Student: How does an antibody cover exposed hydrophobic side chains when acidic and polar groups lie right beside them? That is the problem on this DUF4359 domain-containing protein from Alkalibacterium.

Target: MKKKRAVIVLLLLCSILFLTQPDKDDIYDWLASEQGITQKDDSNEAIVFGLFKKDGKQIQEMFSHYRNTGLFASEEKVFYDENSESFTIRVFGIAGQLIQMEDGFLWDWLN

Starting Fv: VH: QVQLVQSGAEVKKPGESVKVSCKASGYTFTYYSMHWVRQAPGQGLEWMGWILPLFNSPQYNEKFKGRVTITADKSTSTAYMELSSLRSEDTAVYYCARWRNNTLYWGQGTTVTVSS VL: DIQMTQSPSSLSASVGDRVTITCKASQNIREYLAWYQQKPGKAPKLLISSDFTLQSGVPSRFSGSGSGTDFTLTISSLQPEDFATYFCQQEREPPLTFGQGTKVEIK

Predicted starting complex, target first:
């Protein structure tokens, strides 16, 4: 009885996390709203392309690594500007929330 | 459909230069980086560098810096790689490859033979 | 620079065999590794992208696994069209580096 209730609670929790995890569109919205990074509007291209804007300047996504475990998601993006300078954005998504992270032990453990 | 069409095979002597072209079609040339990778006979793949065509901004593998020049012409959707001071060790197939979503889409390759 | 080392350099196998190719990175690259197939006289073809994502049109007999520094490409049941050279490539940082290749010969 106690084991069966614990299993049911665990399954419900996993289902809720699965249904509430952020998707790629949520991450793009977060980039725009929280990082000021917007995709270039180009209706002639495929769904995803690597050209963005930040502070009115164009930047190019070079590396993008997305992970989705079914319970949480994470993404690491490396952008390059016109001067070949790079910066990295790391975001962790769980339960409908997106949290910016830095490289380090916690990021490595989660990814 | 995406195509990367490279210039034809070249035979060169040591000390000369070679310039390989790569014409892109089927996508917006300025949206994606273009990479150059070479493969000597019976050998593995060696990354030479890239260019961001929108910015005409190249980066080079340090091994080739000083001998390689990568450029792009936005008006013709064509990337170029020029390798100078050729040696017999530069005999290889030279590929252009477009980078998108962490993947490379490759041209057909250009054979460059350097012999005395 | 991140060095990529493959083993074996070559192998011979029969149709239907399970084939395993390994790739070792000189430093931690997490799961940022791709696998390519190259047939003679052809440009390399992407089989498996980072995080072991099988590319569209690639048969399900191909799979990738590993993390950190040790990675494996597996062909579960070798087919005659799988005769090729296979390369790993790290996607962690420039310069992009490749393994030296593994030639798979079919008996």
């Amino acid at each position: 009885m106690k084991k069966k209730r614990a299993v049911i609670v665990l399954l419900l929790l996993c289902s809720i996390l699965f249904l509430t995890q952020p998707d790629k569109d949520d991450i793009y919205d977060w980039l725009a709203s929280e990082q000021g990074i917007t995709q270039k509007d180009d209706s002639n291209e495929a769904i995803v392309f690597g050209l963005f804007k930040k502070d009115g300047k164009q930047i190019q996504e070079m590396f993008s690594h997305y992970r989705n475990t079914g319970l949480f998601a994470s993404e690491e993006k490396v952008f390059y500007d016109e001067n070949s300078e790079s910066f990295t954005i790391r975001v962790f998504g769980i339960a409908g929330q997106l949290i910016q992270m830095e490289d380090g032990f916690l990021w490595d453990w989660l990814n | 459909q995406v195509q990367l069409v490279q210039s034809g095979a070249e035979v060169k002597k040591p000390g000369e230069s070679v310039k390989v072209s790569c014409k892109a079609s089927g996508y917006t040339f300025t949206y994606y980086s273009m990479h150059w990778v070479r493969q000597a006979p019976g050998q593995g793949l060696e990354w030479m560098g890239w260019i961001l065509p929108l910015f005409n901004s190249p980066q080079y593998n340090e091994k080739f810096k000083g001998r390689v020049t990568i450029t792009a012409d936005k008006s013709t959707s064509t990337a170029y790689m020029e390798l100078s001071s050729l040696r017999s060790e530069d005999t290889a197939v030279y590929y252009c490859a477009r980078w998108r979503n962490n993947t490379l889409y490759w041209g057909q390759g250009t054979t460059v033979t350097v012999s005395s | 620079d991140i060095q990529m080392t493959q083993s074996p350099s070559s192998l011979s196998a029969s149709v239907g065999d399970r084939v395993t190719i390994t790739c070792k990175a000189s430093q931690n690259i997490r799961e940022y590794l791709a696998w390519y197939q190259q047939k003679p006289g052809k440009a390399p073809k992407l089989l498996i992208s980072s995080d072991f994502t099988l590319q569209s049109g690639v048969p399900s007999r191909f799979s990738g696994s590993g993390s950190g520094t040790d990675f494996t490409l597996t062909i579960s049941s070798l087919q005659p069209e799988d005769f090729a050279t296979y390369f790993c490539q790290q996607e962690r940082e420039p310069p992009l580096t490749f393994g030296q290749g593994t030639k798979v010969e079919i008996k």

Tutor: Burying oily surface is favorable, but polar groups stripped of water need new partners. Every structure and binding effect here, however believable, is computed rather than measured. Numbering runs sequentially along each chain; antibody residues are marked heavy or light, and all others are the target's.

Student: What does heavy p.Tyr27Leu do, in CDR-H1?

Tutor: The candidate is level with the parent sequence by the score. Tyrosine has no stable target contact, while leucine reaches Phe49. That extra hydrophobic contact brings no clear benefit, so tyrosine stays.

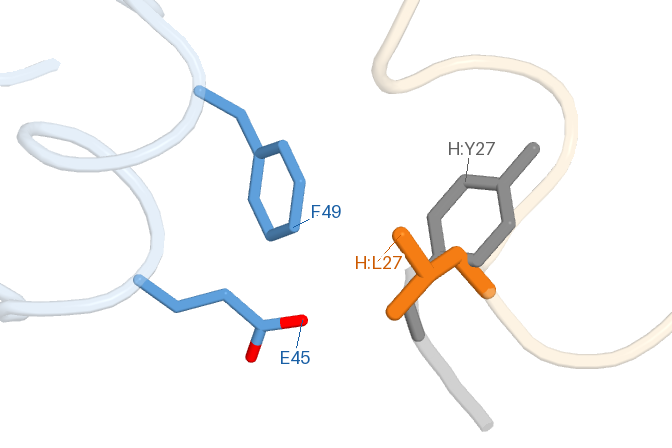
Heavy p.Tyr27Leu near Glu45 and Phe49, with the old side chain gray, the new one orange and target residues blue. Dashes in these pictures mark polar contacts in a single prediction; the text follows the consensus of the predictions, so the two can differ.

Student: And heavy p.Tyr31Lys and p.Trp50Met with light p.Asp51Val?

Tutor: The modelled interface deteriorates sharply, and no reliable pose emerges. In the parent sequence, heavy Tyr31 lies against Glu45, Phe49 and Leu51, heavy Trp50 covers Met62 and Tyr80, and light Asp51 has no lasting contact. Losing two broad aromatic surfaces is a plausible cause, though the replacements cannot be judged separately.

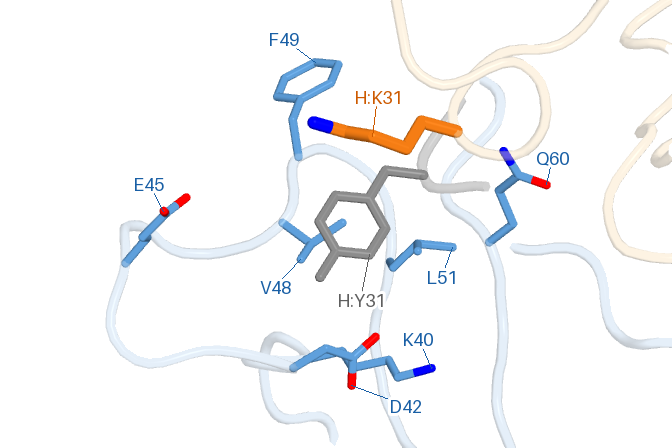
Heavy p.Tyr31Lys with target residues including Glu45, Phe49, Leu51 and Gln60.

Student: What about heavy p.Asn101Ser, in CDR-H3?

Tutor: The modelled interface is essentially unchanged. Asparagine only grazes Val48, and the shorter serine has no persistent partner, so little seems at stake. Asparagine is kept.

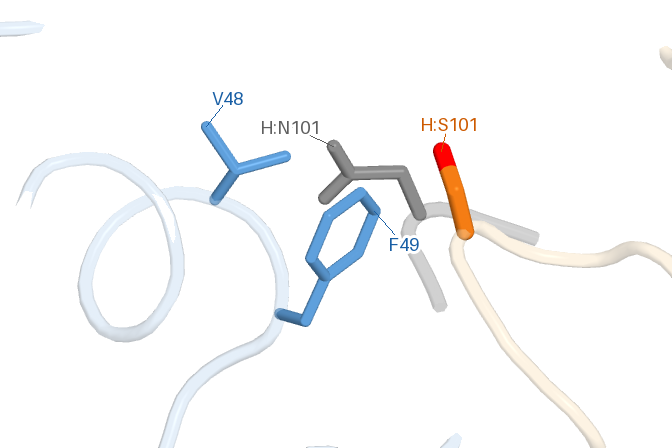
Heavy p.Asn101Ser beside Val48 and Phe49.

Student: How does light p.Arg30Tyr fare, in CDR-L1?

Tutor: It is superior by the score and becomes the parent sequence. Arginine forms salt bridges with Glu76, Asp103 and Asp108 and touches Trp107. Tyrosine rests against Trp107, Asp108 and Asn111 and hydrogen-bonds to Asp108, while heavy Trp50 gains Phe63. Exposed salt bridges compete with water, so a ring offering both packing and a hydrogen bond may be worth more.

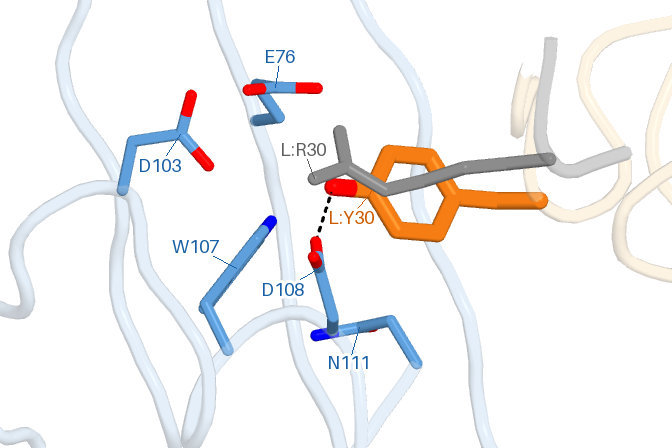
Light p.Arg30Tyr among Glu76, Asp103, Trp107, Asp108 and Asn111.

Student: What follows from light p.Arg92Ser, p.Pro94Leu and p.Leu96Gly, all in CDR-L3?

Tutor: This candidate is far inferior by the score. Light Ser92 loses the salt bridge to Asp103, and light Gly96 has no side chain to meet Phe63. Light Leu94 keeps Phe63 and adds Tyr80, but heavy Trp50 also leaves Phe63. Uncovering that ring and removing a charge pair could both contribute.

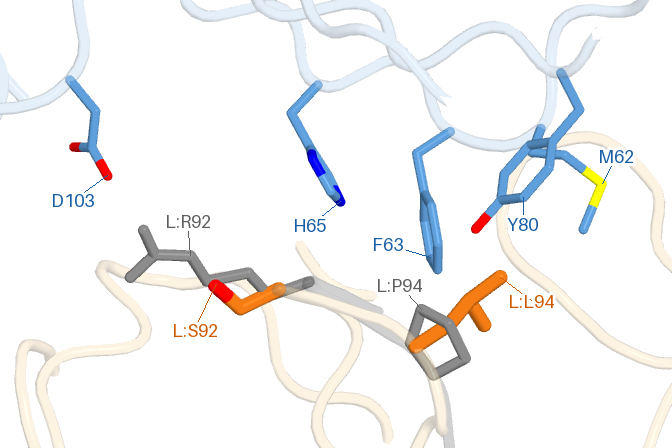
Light p.Pro94Leu and p.Arg92Ser with Met62, Phe63, His65, Tyr80 and Asp103.

Student: And heavy p.Phe55Leu, in CDR-H2?

Tutor: The modelled interface deteriorates. Phenylalanine spans Gln58, Asp81 and Glu82, whereas the smaller leucine misses Asp81. New hydrogen bonds appear elsewhere, but light Tyr30 loses Trp107 and light Tyr32 loses its bond to Glu76. The cost may therefore involve a shift across the interface.

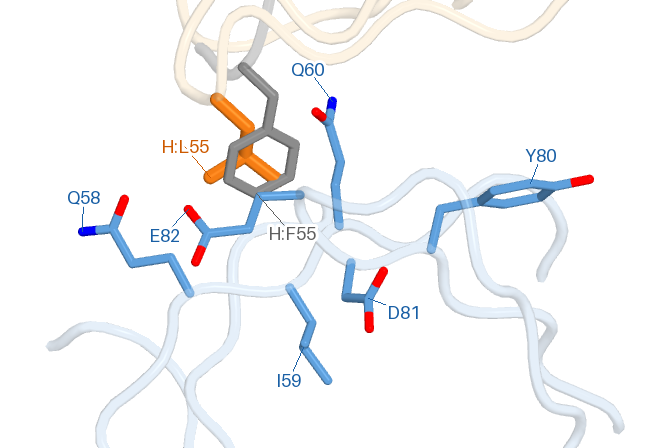
Heavy p.Phe55Leu near Gln58, Tyr80, Asp81 and Glu82.

Student: What happens with light p.Arg92Phe?

Tutor: By the score, it is inferior to the parent sequence. Phenylalanine leans on His65 and hydrogen-bonds to it through the backbone, but the Asp103 salt bridge disappears, as does some packing elsewhere. Both candidates lacking this arginine fall behind, suggesting that its charge is useful here.

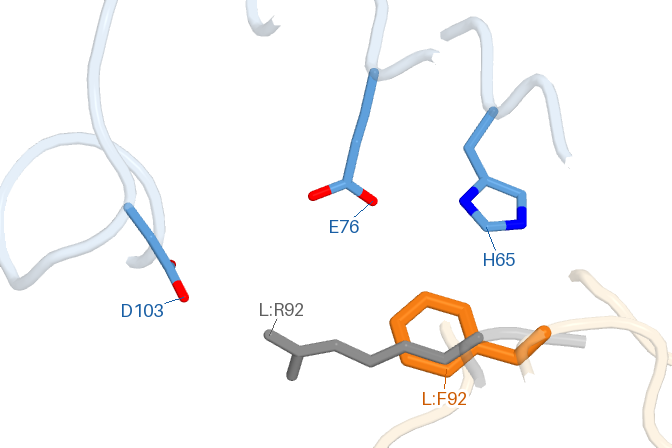
Light p.Arg92Phe with His65, Glu76 and Asp103.

Student: Take heavy p.Ser33Asn and p.Asn102Ser with light p.Glu31Gly.

Tutor: Together they make the modelled interface deteriorate. Heavy position 33 keeps Met62, and light position 31 gives up only glancing contacts. Heavy Asn102, however, bonds to the Ser64 backbone and lies against His65, while serine merely brushes Ser64. Its shorter reach is a reasonable suspect, although no candidate isolates it.

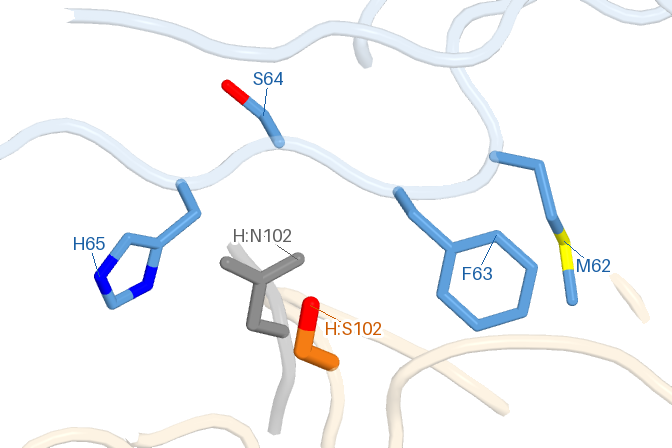
Heavy p.Asn102Ser beside Met62, Phe63, Ser64 and His65.

Student: What of heavy p.Ser33Tyr, p.Trp99Phe and p.Asn102Phe?

Tutor: The combination is greatly inferior by the score, with no dependable placement on the target. In the parent sequence, heavy Ser33 touches Met62, heavy Trp99 contacts Phe63 and bonds to the Met62 backbone, and heavy Asn102 bonds to the Ser64 backbone. Phenylalanine side chains can make neither bond, and tyrosine may crowd the space serine occupies.

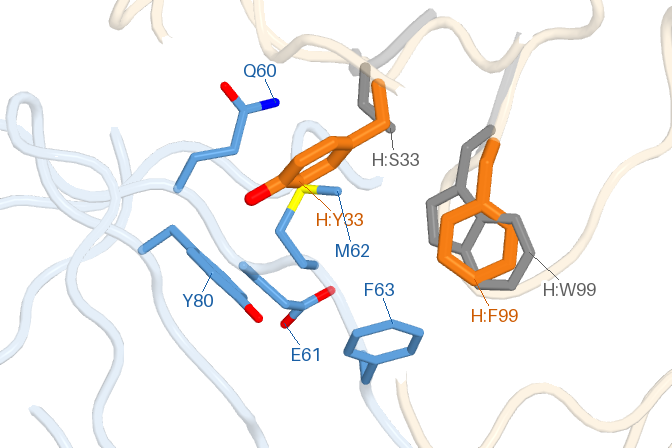
Heavy p.Trp99Phe and p.Ser33Tyr, laid onto the parent sequence's pose, near Gln60, Met62, Phe63 and Tyr80.

Student: And heavy p.Tyr32Phe, in CDR-H1?

Tutor: The score hardly distinguishes it from the parent sequence, which stays. Either ring meets Phe49, so the hydroxyl appears dispensable.

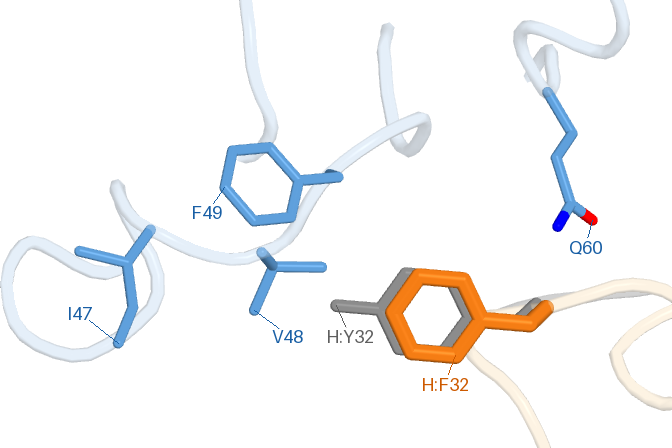
Heavy p.Tyr32Phe with Ile47, Val48, Phe49 and Gln60.

Student: How about heavy p.Leu54His and p.Phe55Lys with light p.Tyr32Ser?

Tutor: The modelled interface deteriorates severely, leaving no trustworthy pose. Heavy Leu54 normally touches Leu51 and Gln58, heavy Phe55 covers Gln58, Asp81 and Glu82, and light Tyr32 meets His65 and bonds to Glu76. Lysine might seem suited to those acids, but this combination probably sacrifices too much packing.

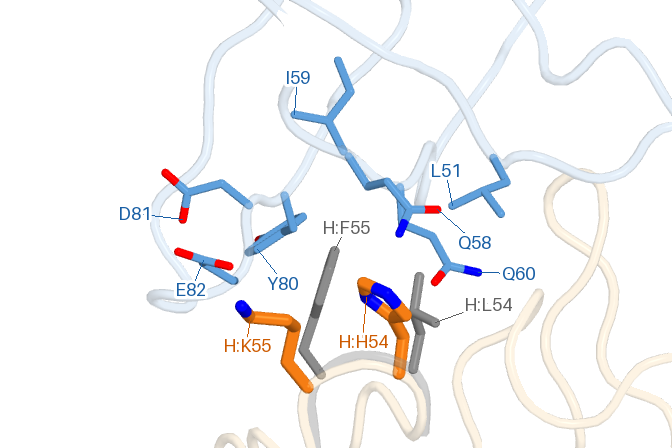
Heavy p.Phe55Lys and p.Leu54His, laid onto the parent sequence's pose, near Leu51, Gln58, Asp81 and Glu82.

Student: What comes of heavy p.Tyr32Ile and p.Asn102Tyr with light p.Phe52Asn?

Tutor: The modelled interface improves, and all three enter the parent sequence. Heavy Ile32 retains Phe49, which heavy Thr28 now reaches too. Heavy Tyr102 keeps a hydrogen bond to the Ser64 backbone and trades His65 for Phe63, combining polar and aromatic contact. Light position 52 stays clear of the target, and heavy Trp99 loses its Met62 bond. This candidate alone cannot apportion the credit.

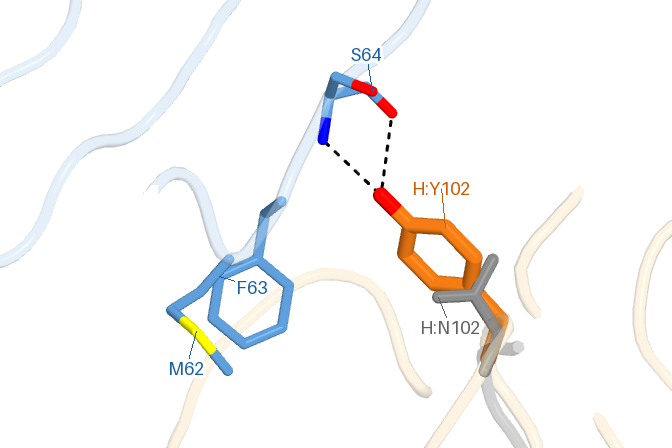
Heavy p.Asn102Tyr with Met62, Phe63 and Ser64, the earlier antibody laid onto the new pose.

Student: And heavy p.Ser57Leu, in CDR-H2?

Tutor: That is inferior by the score. Leucine touches Asn83 and Ser84 and keeps the main-chain bond to Ser84, but cannot reproduce serine's bond to the Glu82 backbone. Heavy Trp50 also loses Met62 and Phe63. This polar turn seems to suit a small hydroxyl-bearing residue.

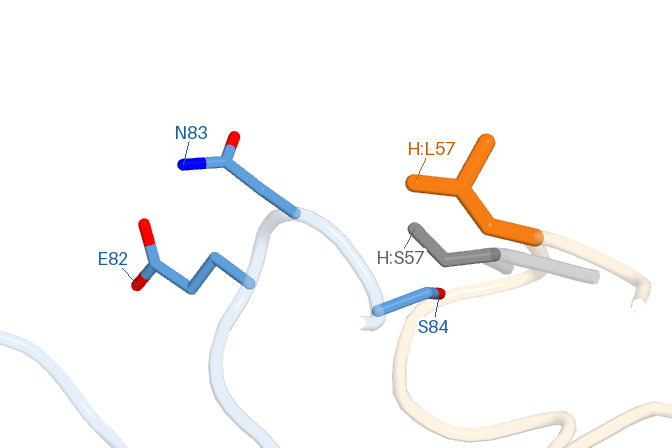
Heavy p.Ser57Leu beside Glu82, Asn83 and Ser84.

Student: What does heavy p.Ile32Tyr do, restoring the original residue?

Tutor: The modelled interface deteriorates, so isoleucine stays. Both side chains contact Phe49, but with tyrosine, heavy Thr28 and heavy Arg100 no longer do. This isolates a contribution from isoleucine in this background, perhaps because its compact shape lets neighbors approach the ring.

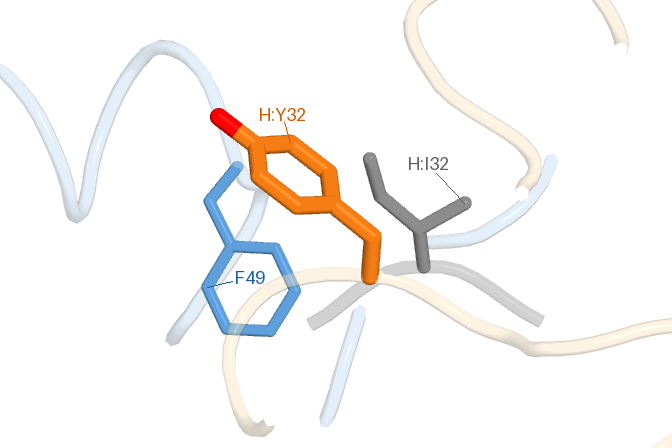
Heavy p.Ile32Tyr against Phe49.

Student: And heavy p.Phe55Leu together with light p.Glu91Asn?

Tutor: The pair is superior by the score and is carried forward. Leucine keeps Gln58, Asp81 and Glu82, exchanging Ile59 for Tyr80. Heavy Leu54 gains a backbone bond to Gln58, and heavy Ser57 switches its bond from the Glu82 backbone to that of Asp81. Light position 91 only skims Phe63 either way, so its contacts explain little. Leucine alone was inferior earlier; the changed background, the removed charge or both could account for the difference.

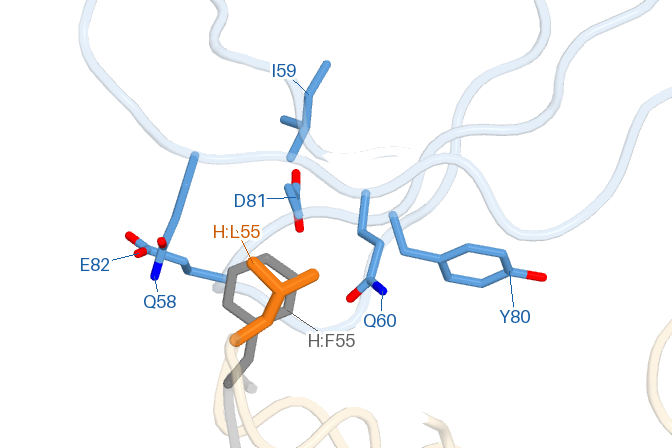
Heavy p.Phe55Leu with Gln58, Ile59, Gln60, Tyr80, Asp81 and Glu82.

Student: Which candidate is best overall?

Tutor: That last one, far superior to the start by the score and with a confidently predicted interface. It carries heavy p.Tyr32Ile, p.Phe55Leu and p.Asn102Tyr, and light p.Arg30Tyr, p.Phe52Asn and p.Glu91Asn.

Final Fv: VH: QVQLVQSGAEVKKPGESVKVSCKASGYTFTYISMHWVRQAPGQGLEWMGWILPLLNSPQYNEKFKGRVTITADKSTSTAYMELSSLRSEDTAVYYCARWRNYTLYWGQGTTVTVSS VL: DIQMTQSPSSLSASVGDRVTITCKASQNIYEYLAWYQQKPGKAPKLLISSDNTLQSGVPSRFSGSGSGTDFTLTISSLQPEDFATYFCQQNREPPLTFGQGTKVEIK

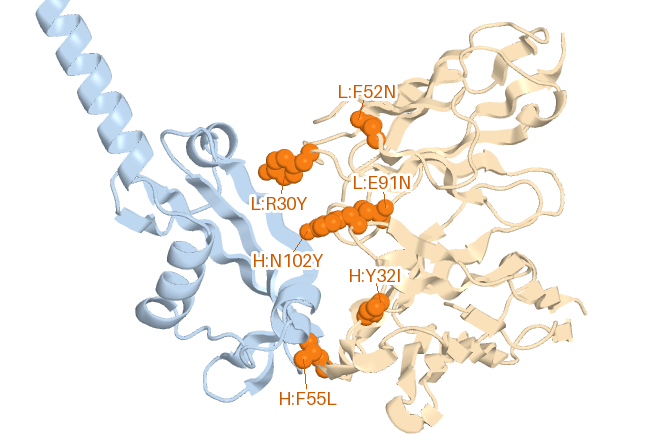
The whole final complex, with the target pale blue, the antibody pale orange and side chains differing from the start as orange spheres.

Student: So what does this target want from a binder?

Tutor: The predictions favor broad cover for its hydrophobic strand residues: heavy Trp50 over Met62, Phe63 and Tyr80, supported by heavy Leu52, with heavy Trp99, heavy Tyr102 and light Pro94 around Phe63. At Phe49 they favor aromatic heavy Tyr31 beside compact heavy Ile32. Heavy position 55 stays nonpolar in every leading design, with the better size depending on the surrounding sequence.

At the polar edges, they favor hydrogen bonds to the target backbone, from small heavy Ser57 near Asp81 and from heavy Tyr102 and light Tyr32 at Ser64. Tyrosine suits light position 30, ending up against His65 and bonded to Asn111, while light position 92 benefits from arginine, finally paired with Glu76.

They argue against bulk at heavy position 57, against removing several packing residues at once, and against assuming that every acidic patch needs a positive charge.